The starting design was a nanobody of 118 residues with no well-defined position on its target, the UPF0102 protein EHV23_09580 from Burkholderiales. All structures and binding outcomes described here were computed, not measured.

Target sequence, possibly a single domain of the protein: MAVASPQTPRQRAGQKAERRARSILEQAGLVFIAANVRYKLGEIDLVMREGPIIVFVEVRARASLGWGGAAGSIDGRKQQRIIRAAQLWMQAHCGSHGWPPCRFDVVAFEAGRMNWIQQAF

Starting nanobody: QVQLQESGGGLVQAGGSLRLSCAASGTTFIFNVMGWYRQAPGKERELVAGITELGITNYADSVKSRFTISRDNAKNTVYLQMNSLKPEDTAVYYCAASLNISFLRAYWGQGTQVTVSS

Here is the predicted structure of the unmutated complex.
Amino acid sequence: MAVASPQTPRQRAGQKAERRARSILEQAGLVFIAANVRYKLGEIDLVMREGPIIVFVEVRARASLGWGGAAGSIDGRKQQRIIRAAQLWMQAHCGSHGWPPCRFDVVAFEAGRMNWIQQAF
Amino acid sequence: QVQLQESGGGLVQAGGSLRLSCAASGTTFIFNVMGWYRQAPGKERELVAGITELGITNYADSVKSRFTISRDNAKNTVYLQMNSLKPEDTAVYYCAASLNISFLRAYWGQGTQVTVSS
Repeated sequence: MAVASPQTPRQRAGQKAERRARSILEQAGLVFIAANVRYKLGEIDLVMREGPIIVFVEVRARASLGWGGAAGSIDGRKQQRIIRAAQLWMQAHCGSHGWPPCRFDVVAFEAGRMNWIQQAF
Repeated sequence: QVQLQESGGGLVQAGGSLRLSCAASGTTFIFNVMGWYRQAPGKERELVAGITELGITNYADSVKSRFTISRDNAKNTVYLQMNSLKPEDTAVYYCAASLNISFLRAYWGQGTQVTVSS
């Protein structure tokens, strides 16, 4: 894995949002598993656990400007990339123990406010 | 609107084989995951096998190596080949399909009885 280049302002904002989302989810009782899971087919911002349920989280920073607040609306192509990354992650980490229940959440930051949408898709 | 129809169940002697099929109708989209659950009398419904649109499979430990799941995306159909059947495989088998890999909001079939006699 290559050493990261100097970060852009957008990259710094995204990392800050992800750290804040993780903290909020941990305060709500979720357990952190992994961050920034990347595959050729897609990526996942956060992987968390709530009891037996694996929670895949998409974090939306500043990308919701002008959205009107709909559930951090994620177009179908982005949803498919997240779902495909989750498939690969579960195959790598859960294959010998069956397929745990899972859900997909969105944590969106808009105008300084946080919106956590459980089972967003 | 979306309907899942199982077929292929029945009575079979231990050591025998059955092939279950489940066809989805009422839609043109391809489910991200399809699979099979089973429920024996007095027991909780349990996952038997699942298969994603990418062909990634998942099996319960109790059926690994004996059962094979496959799918035909063009026919929107999932199959379960069940070999070396045992009496403990006796159950109602339910087809499930979802637009993501979570069966929490899945479509379900009505079920097909599989009975394995000793």

Residues are numbered sequentially along each chain, not by an antibody scheme. Each variant was made from the best design up to that point, the baseline, and compared with it.

The first variant, I101V, removed a carbon from a hydrophobic side chain in the nanobody's CDR3 loop, where Ile101 had no contacts that could be assigned. Predicted binding was weaker. The variant also lacked a reliable placement, so contacts could not explain the loss.

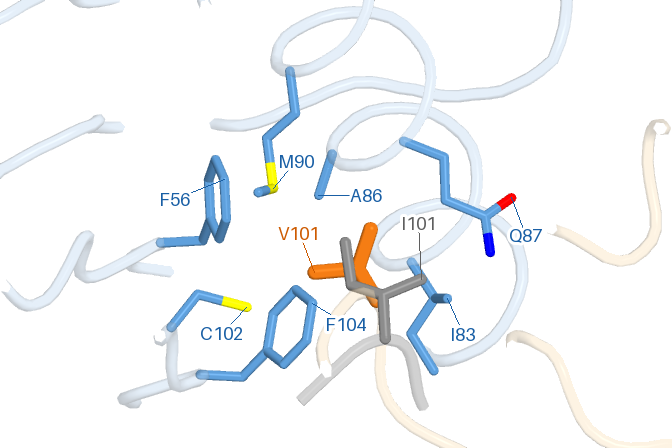
Close-up of I101V, with the old side chain gray, the new one orange and target residues, including Ile83, Ala86 and Phe104, blue. The close-ups each come from a single predicted structure, whose polar contacts are dashed; only those that persist from model to model count as bonds in the text.

Next came V33P in CDR1, T52V in CDR2 and L104K in CDR3, again at positions without known partners. This variant was predicted to bind worse, and its position remained uncertain. Proline restricts the backbone, valine lacks threonine's hydroxyl and lysine adds a charge, and any of these could have been responsible.

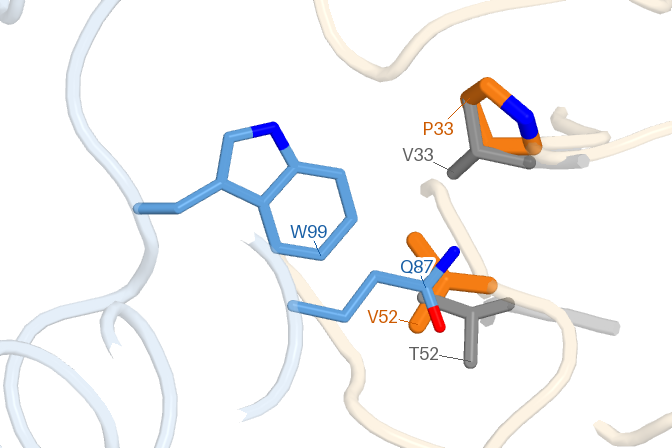
T52V and V33P, shown with target Gln87 and Trp99.

E53Y exchanged an acidic CDR2 residue, whose contacts were undefined, for a large aromatic one. The change was predicted to diminish binding. No clear interface emerged to suggest why, and the starting design remained the baseline.

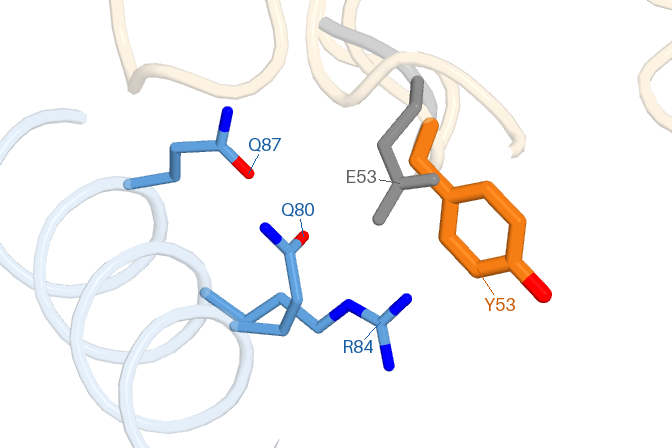
E53Y, with target Gln80, Arg84 and Gln87.

Another variant paired N32T in CDR1 with E53D, which kept the acid but shortened it. Neither original residue had an identifiable partner. Predicted binding was improved, and the nanobody now took up a defined position. Its Asp53 formed a hydrogen bond to Gln87 on a target helix, while its Thr32 grazed Gln80, Ile83 and Gln87 along that helix. The shorter acid may have held its hydrogen bond more steadily, although the effects of the two changes could not be separated. Both were carried forward.

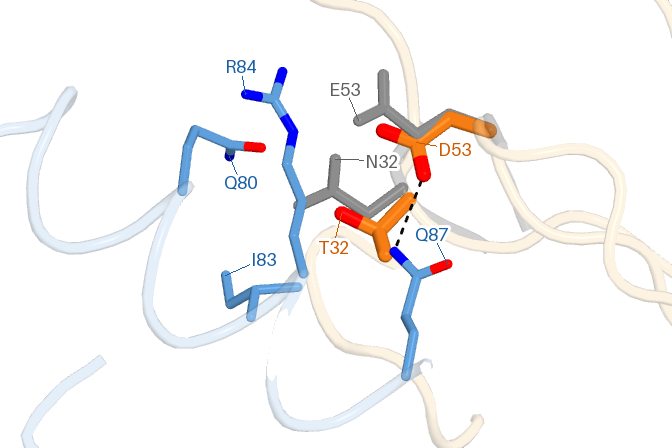
N32T and E53D, with target Gln80, Ile83, Arg84 and Gln87.

I51P altered a CDR2 residue that only brushed the target's Trp99. Predicted binding was far weaker, and the complex lost its defined arrangement. So light a contact seemed unlikely to account for this. More probably, proline, which lacks a backbone amide hydrogen, disturbed the strand leading into the loop.

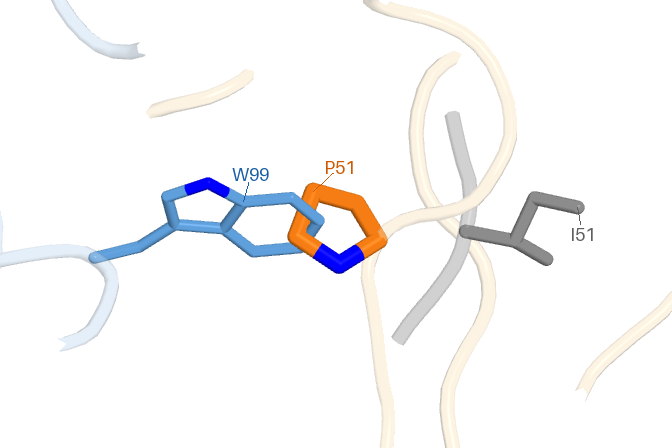
I51P laid onto the baseline's pose, with target Trp99.

L99R put a long, positively charged side chain in CDR3, where leucine had lightly touched target Ile83. Predicted binding was essentially unchanged. Arginine made the same marginal contact, suggesting a position at the rim with room for a charge. The change was not kept.

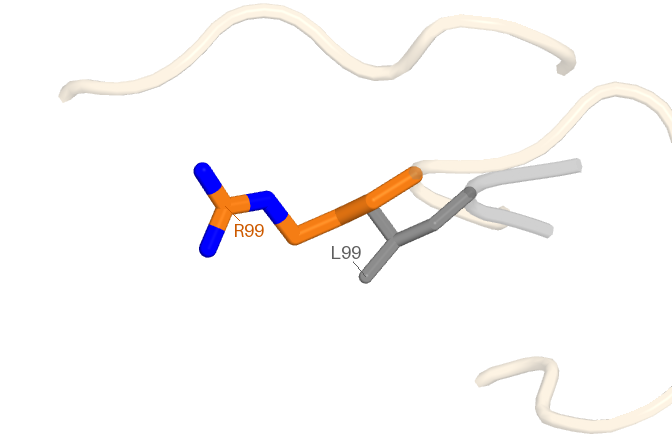
L99R, with no target residue near enough to be drawn.

I51V returned to the isoleucine that skimmed target Trp99, this time shortening it. The variant was predicted to bind about as well as the baseline, which stayed in place. Valine preserved the faint contact and, like isoleucine, suits a strand. This supported the idea that backbone shape mattered more here than exact side-chain size.

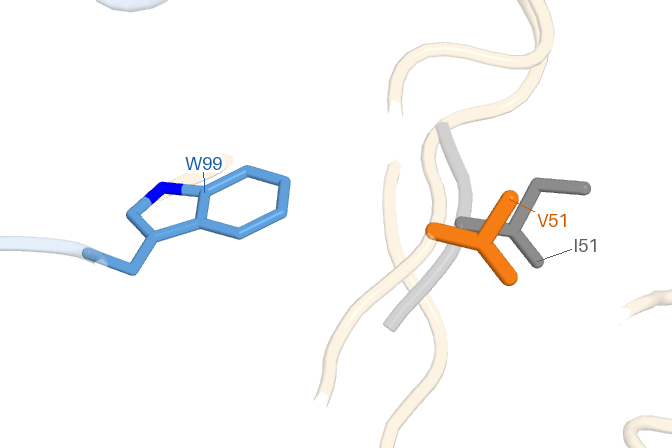
I51V beside target Trp99.

L54T placed a small polar residue in CDR2, where leucine had rested against target Leu41 and Gln87. It was predicted to diminish binding sharply, and no dependable placement remained. Threonine probably lacked the reach and nonpolar surface to cover this patch between a target loop and the helix.

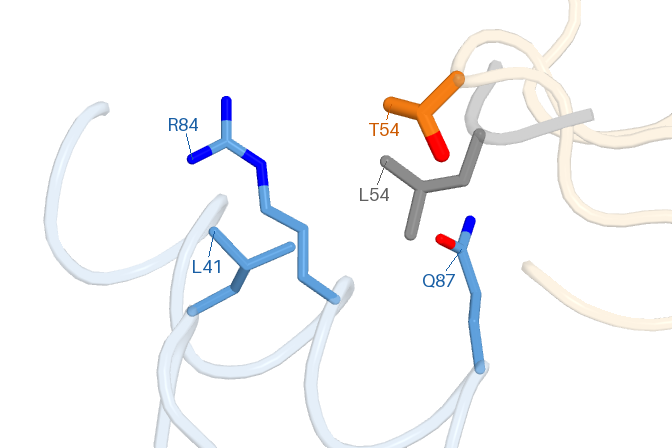
L54T, with target Leu41, Arg84 and Gln87.

T28S, F29S and V33L changed CDR1 residues that had no lasting contact with the target. Predicted binding stayed about the same. The new side chains did not engage the target either, and although the nanobody's Asp53 gained a salt bridge to target Arg84, no net benefit followed. Exposed salt bridges often add little, because both charges must give up some water to pair. None of the changes was retained.

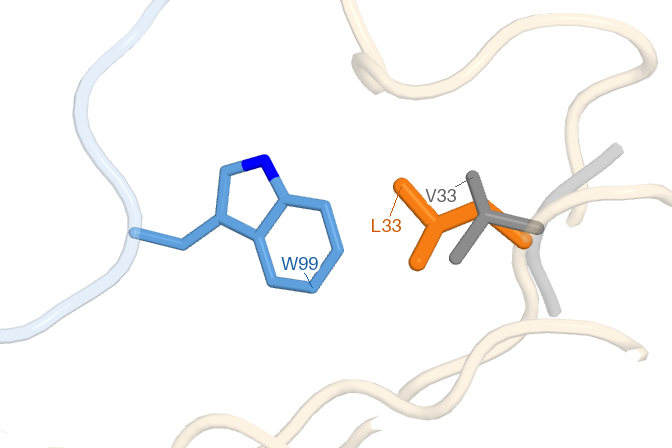
V33L, shown with target Trp99.

G50N added a side chain at the start of CDR2, where glycine had made glancing contact with target Trp99. This variant was predicted to bind better and became the baseline. Asn50 itself had no persistent target contact, but in CDR3, Ile101 now packed against target Trp99 and Ser102 against target Cys102. The benefit therefore appeared indirect, perhaps arising from support for the neighboring loop.

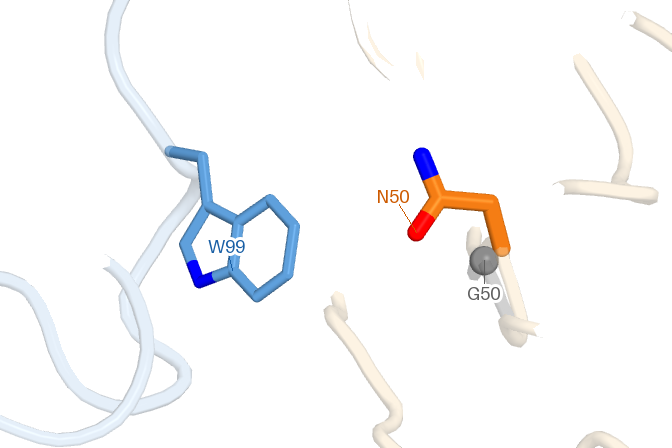
G50N, with target Trp99.

I56M, I101V and S102R were then combined. The nanobody's Ile56 had lain against target Gln87, Gln91 and Trp99, its Ile101 among target Ala86, Gln87, Trp99, Cys102 and Phe104, and its Ser102 against target Cys102. Predicted binding was greatly reduced, with no settled arrangement left. Valine may have underfilled a largely hydrophobic pocket, in keeping with its earlier loss alone, but the flexible methionine or bulky arginine could also have contributed.

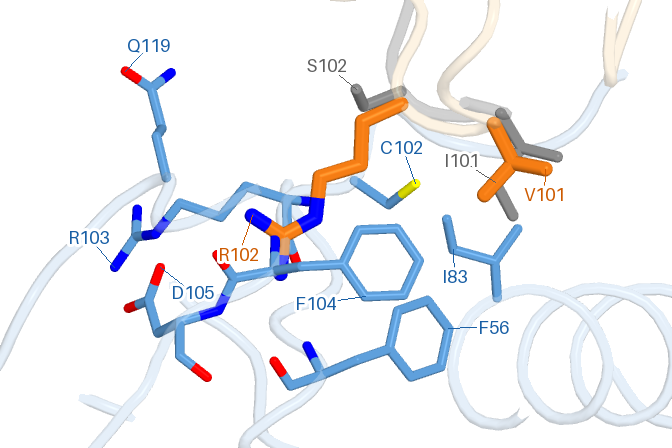
I101V and S102R laid onto the baseline's pose, with target residues including Ile83, Cys102, Arg103 and Phe104.

The next variant carried T28S, T32N and L104G. In the baseline, Thr28 had no stable partner, Thr32 grazed target Gln80, Ile83 and Gln87, and Leu104 leaned on target Gln119. The variant was predicted to bind much worse and could not be placed reliably. Since T28S had appeared in a neutral combination, the likelier causes were the return to asparagine and the glycine, which removed packing and could have loosened CDR3.

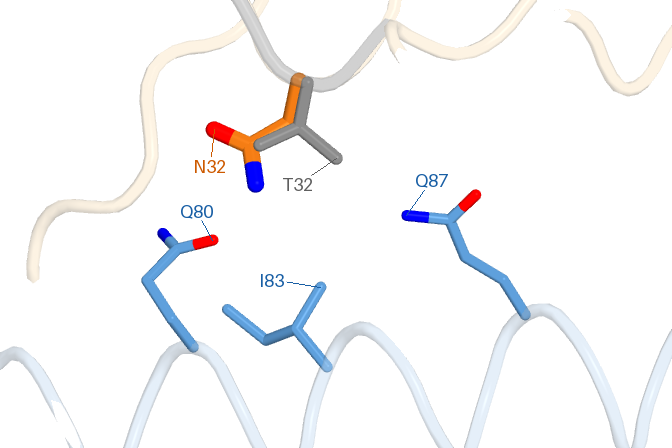
T32N overlaid on the baseline's pose, with target Gln80, Ile83 and Gln87.

S102A and L104S altered the CDR3 residues that met target Cys102 and Gln119, respectively. Together they were predicted to diminish binding. Alanine packed against target Cys102 and Phe104, whereas the new serine lost Gln119 and only brushed target Phe121. Losing leucine's bulk may have outweighed alanine's added contact, though removing the hydroxyl at position 102 might also have had a cost.

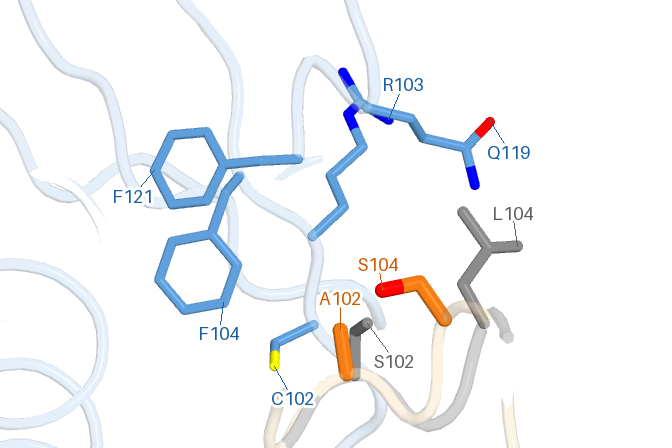
S102A and L104S, with target residues including Cys102, Phe104, Gln119 and Phe121.

L99W and R105L made CDR3 more hydrophobic. Its Leu99 had been in slight contact with target Gln80 and Ile83, and its Arg105 had no consistent partner. Predicted binding was far weaker, and the nanobody's position became uncertain. The sparse original contacts did not explain this, although either change might have reshaped the loop.

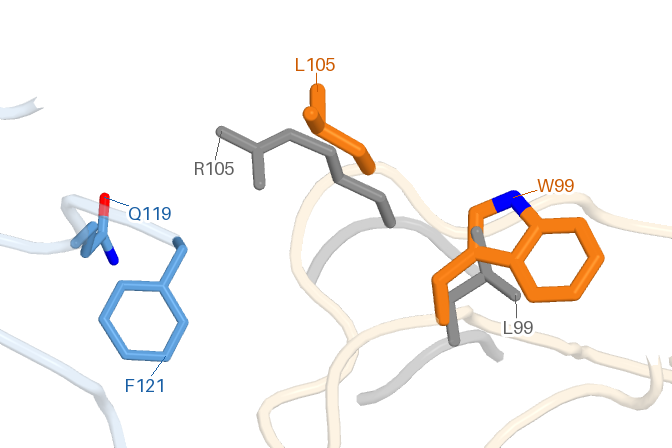
L99W and R105L, with target Gln119 and Phe121.

N58M, N100F and I101Y came next. The nanobody's Asn58 had packed against and hydrogen-bonded to target Trp99. Its Asn100 had lain against target Ile83 and Phe104 while bonding to the backbone of target Phe121, and its Ile101 had filled the adjacent pocket. This combination was predicted to bind far worse and gave no clear interface. Two aromatic rings may have crowded a snug site, and neither asparagine's replacement offered comparable hydrogen bonding.

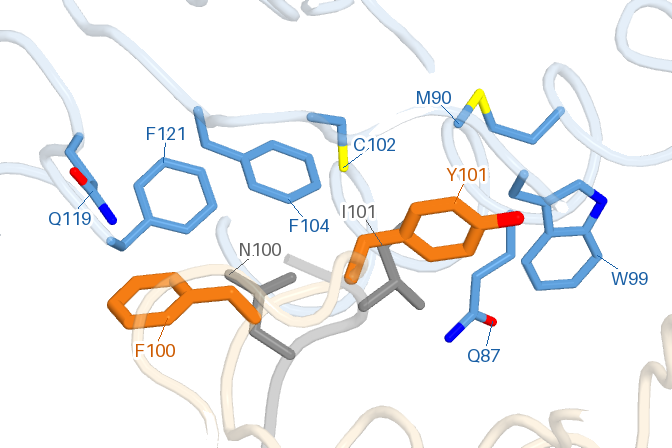
I101Y and N100F, with target residues including Gln87, Trp99, Phe104 and Phe121.

L54S and N100M replaced the leucine that covered target Leu41 and Gln87 and the asparagine that met target Ile83, Phe104 and Phe121. Predicted binding was again much reduced, leaving the placement unresolved. Serine plausibly failed for the same reason as threonine at position 54, being short and polar. The loss of the amide at position 100 may have added to the damage.

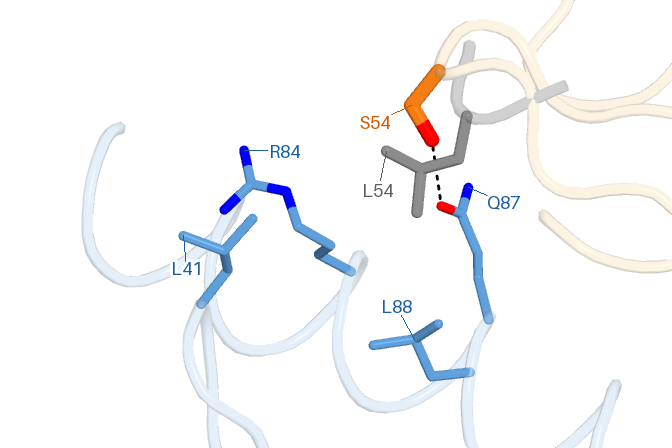
L54S, with target Leu41, Arg84, Gln87 and Leu88.

L99R was then tried on the baseline containing Asn50, in which Leu99 lightly touched target Gln80 and Ile83. This time it was predicted to boost binding, and it was kept. Arginine made the same faint contacts, so these offered no explanation. Only G50N distinguished this background from the earlier one, which suggested that a change's value could depend on residues elsewhere in the nanobody.

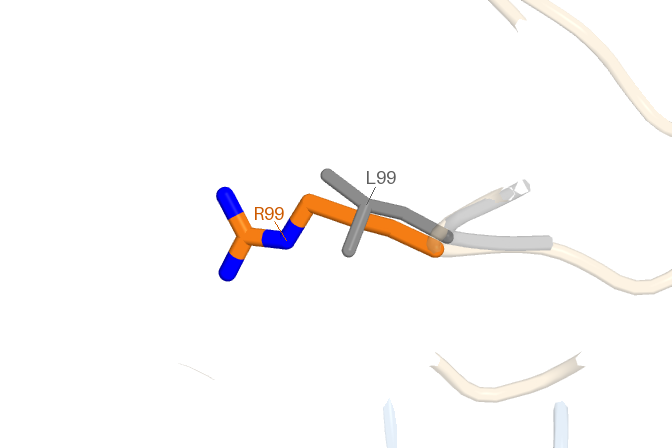
L99R, with no target residue within drawing range.

G55R and N58T in CDR2 were combined with F103M in CDR3. Of the original residues, only Asn58 had steady contact, against target Trp99. Predicted binding was stronger, and all three changes were retained. Thr58 lay against Ser96, His97 and Trp99 of a target loop, while the nanobody's Arg55 and Met103 found no regular partners. New hydrogen bonds joined the backbone of nanobody Tyr59 to that of target Ser96, and nanobody Ser102 to the backbone of target Cys102. Threonine, which favors extended backbones, may have helped align its strand with the target loop, but its effect was not isolated.

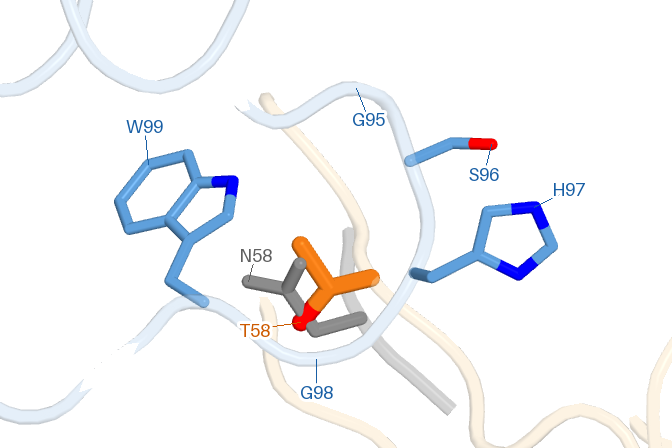
N58T, with the target loop from Gly95 to Trp99.

That variant was the best overall and was predicted to bind far better than the starting design, with a confidently modelled interface. It carried N32T, G50N, E53D, G55R, N58T, L99R and F103M.

Final nanobody: QVQLQESGGGLVQAGGSLRLSCAASGTTFIFTVMGWYRQAPGKERELVANITDLRITTYADSVKSRFTISRDNAKNTVYLQMNSLKPEDTAVYYCAASRNISMLRAYWGQGTQVTVSS

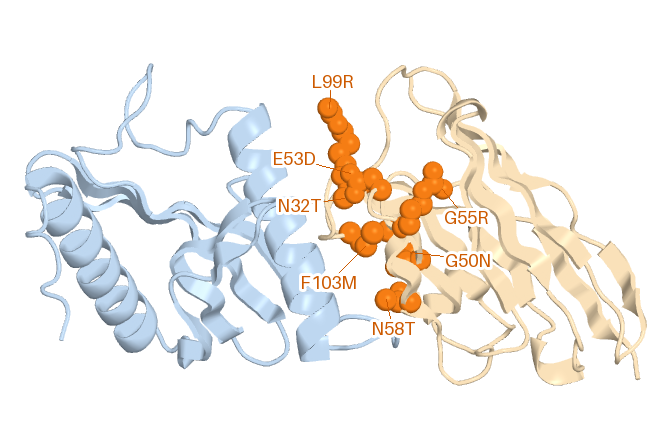
The whole final complex, with the target pale blue, the nanobody pale orange and side chains that differ from the start as orange spheres.

Taken together, the predictions favored a binder that gripped the target's helix around Gln87 and its loop around Trp99 with CDR2 and CDR3. In CDR2, this meant short polar residues, Thr52 and Asp53, to hydrogen-bond with target Gln87, and aliphatic ones, Leu54 and Ile56, to cover target Leu41, the helix and Trp99. A compact Thr58 lay along the target loop, supported by hydrogen bonds from the nanobody's Tyr59 backbone to target Ser96 and from its framework Asp61 to target His97.

In CDR3, the favored arrangement had Asn100 bonding to the backbone of target Phe121, Ile101 filling the pocket by target Trp99 and Phe104, and a small Ser102 bonding to the backbone of target Cys102. The nanobody's bulky Leu104 packed against target Gln119, whose backbone formed a hydrogen bond with the nanobody's Arg105. Its Asn50 and Arg99 also improved predicted binding, despite little direct contact.

The predictions disfavored proline at binder position 51, small polar residues at 54 and, in the starting design, tyrosine at 53 and valine at 101. With less certainty, because the changes came in groups, they also argued against large hydrophobic residues at 100, an aromatic ring at 101 and giving up the leucine at 104.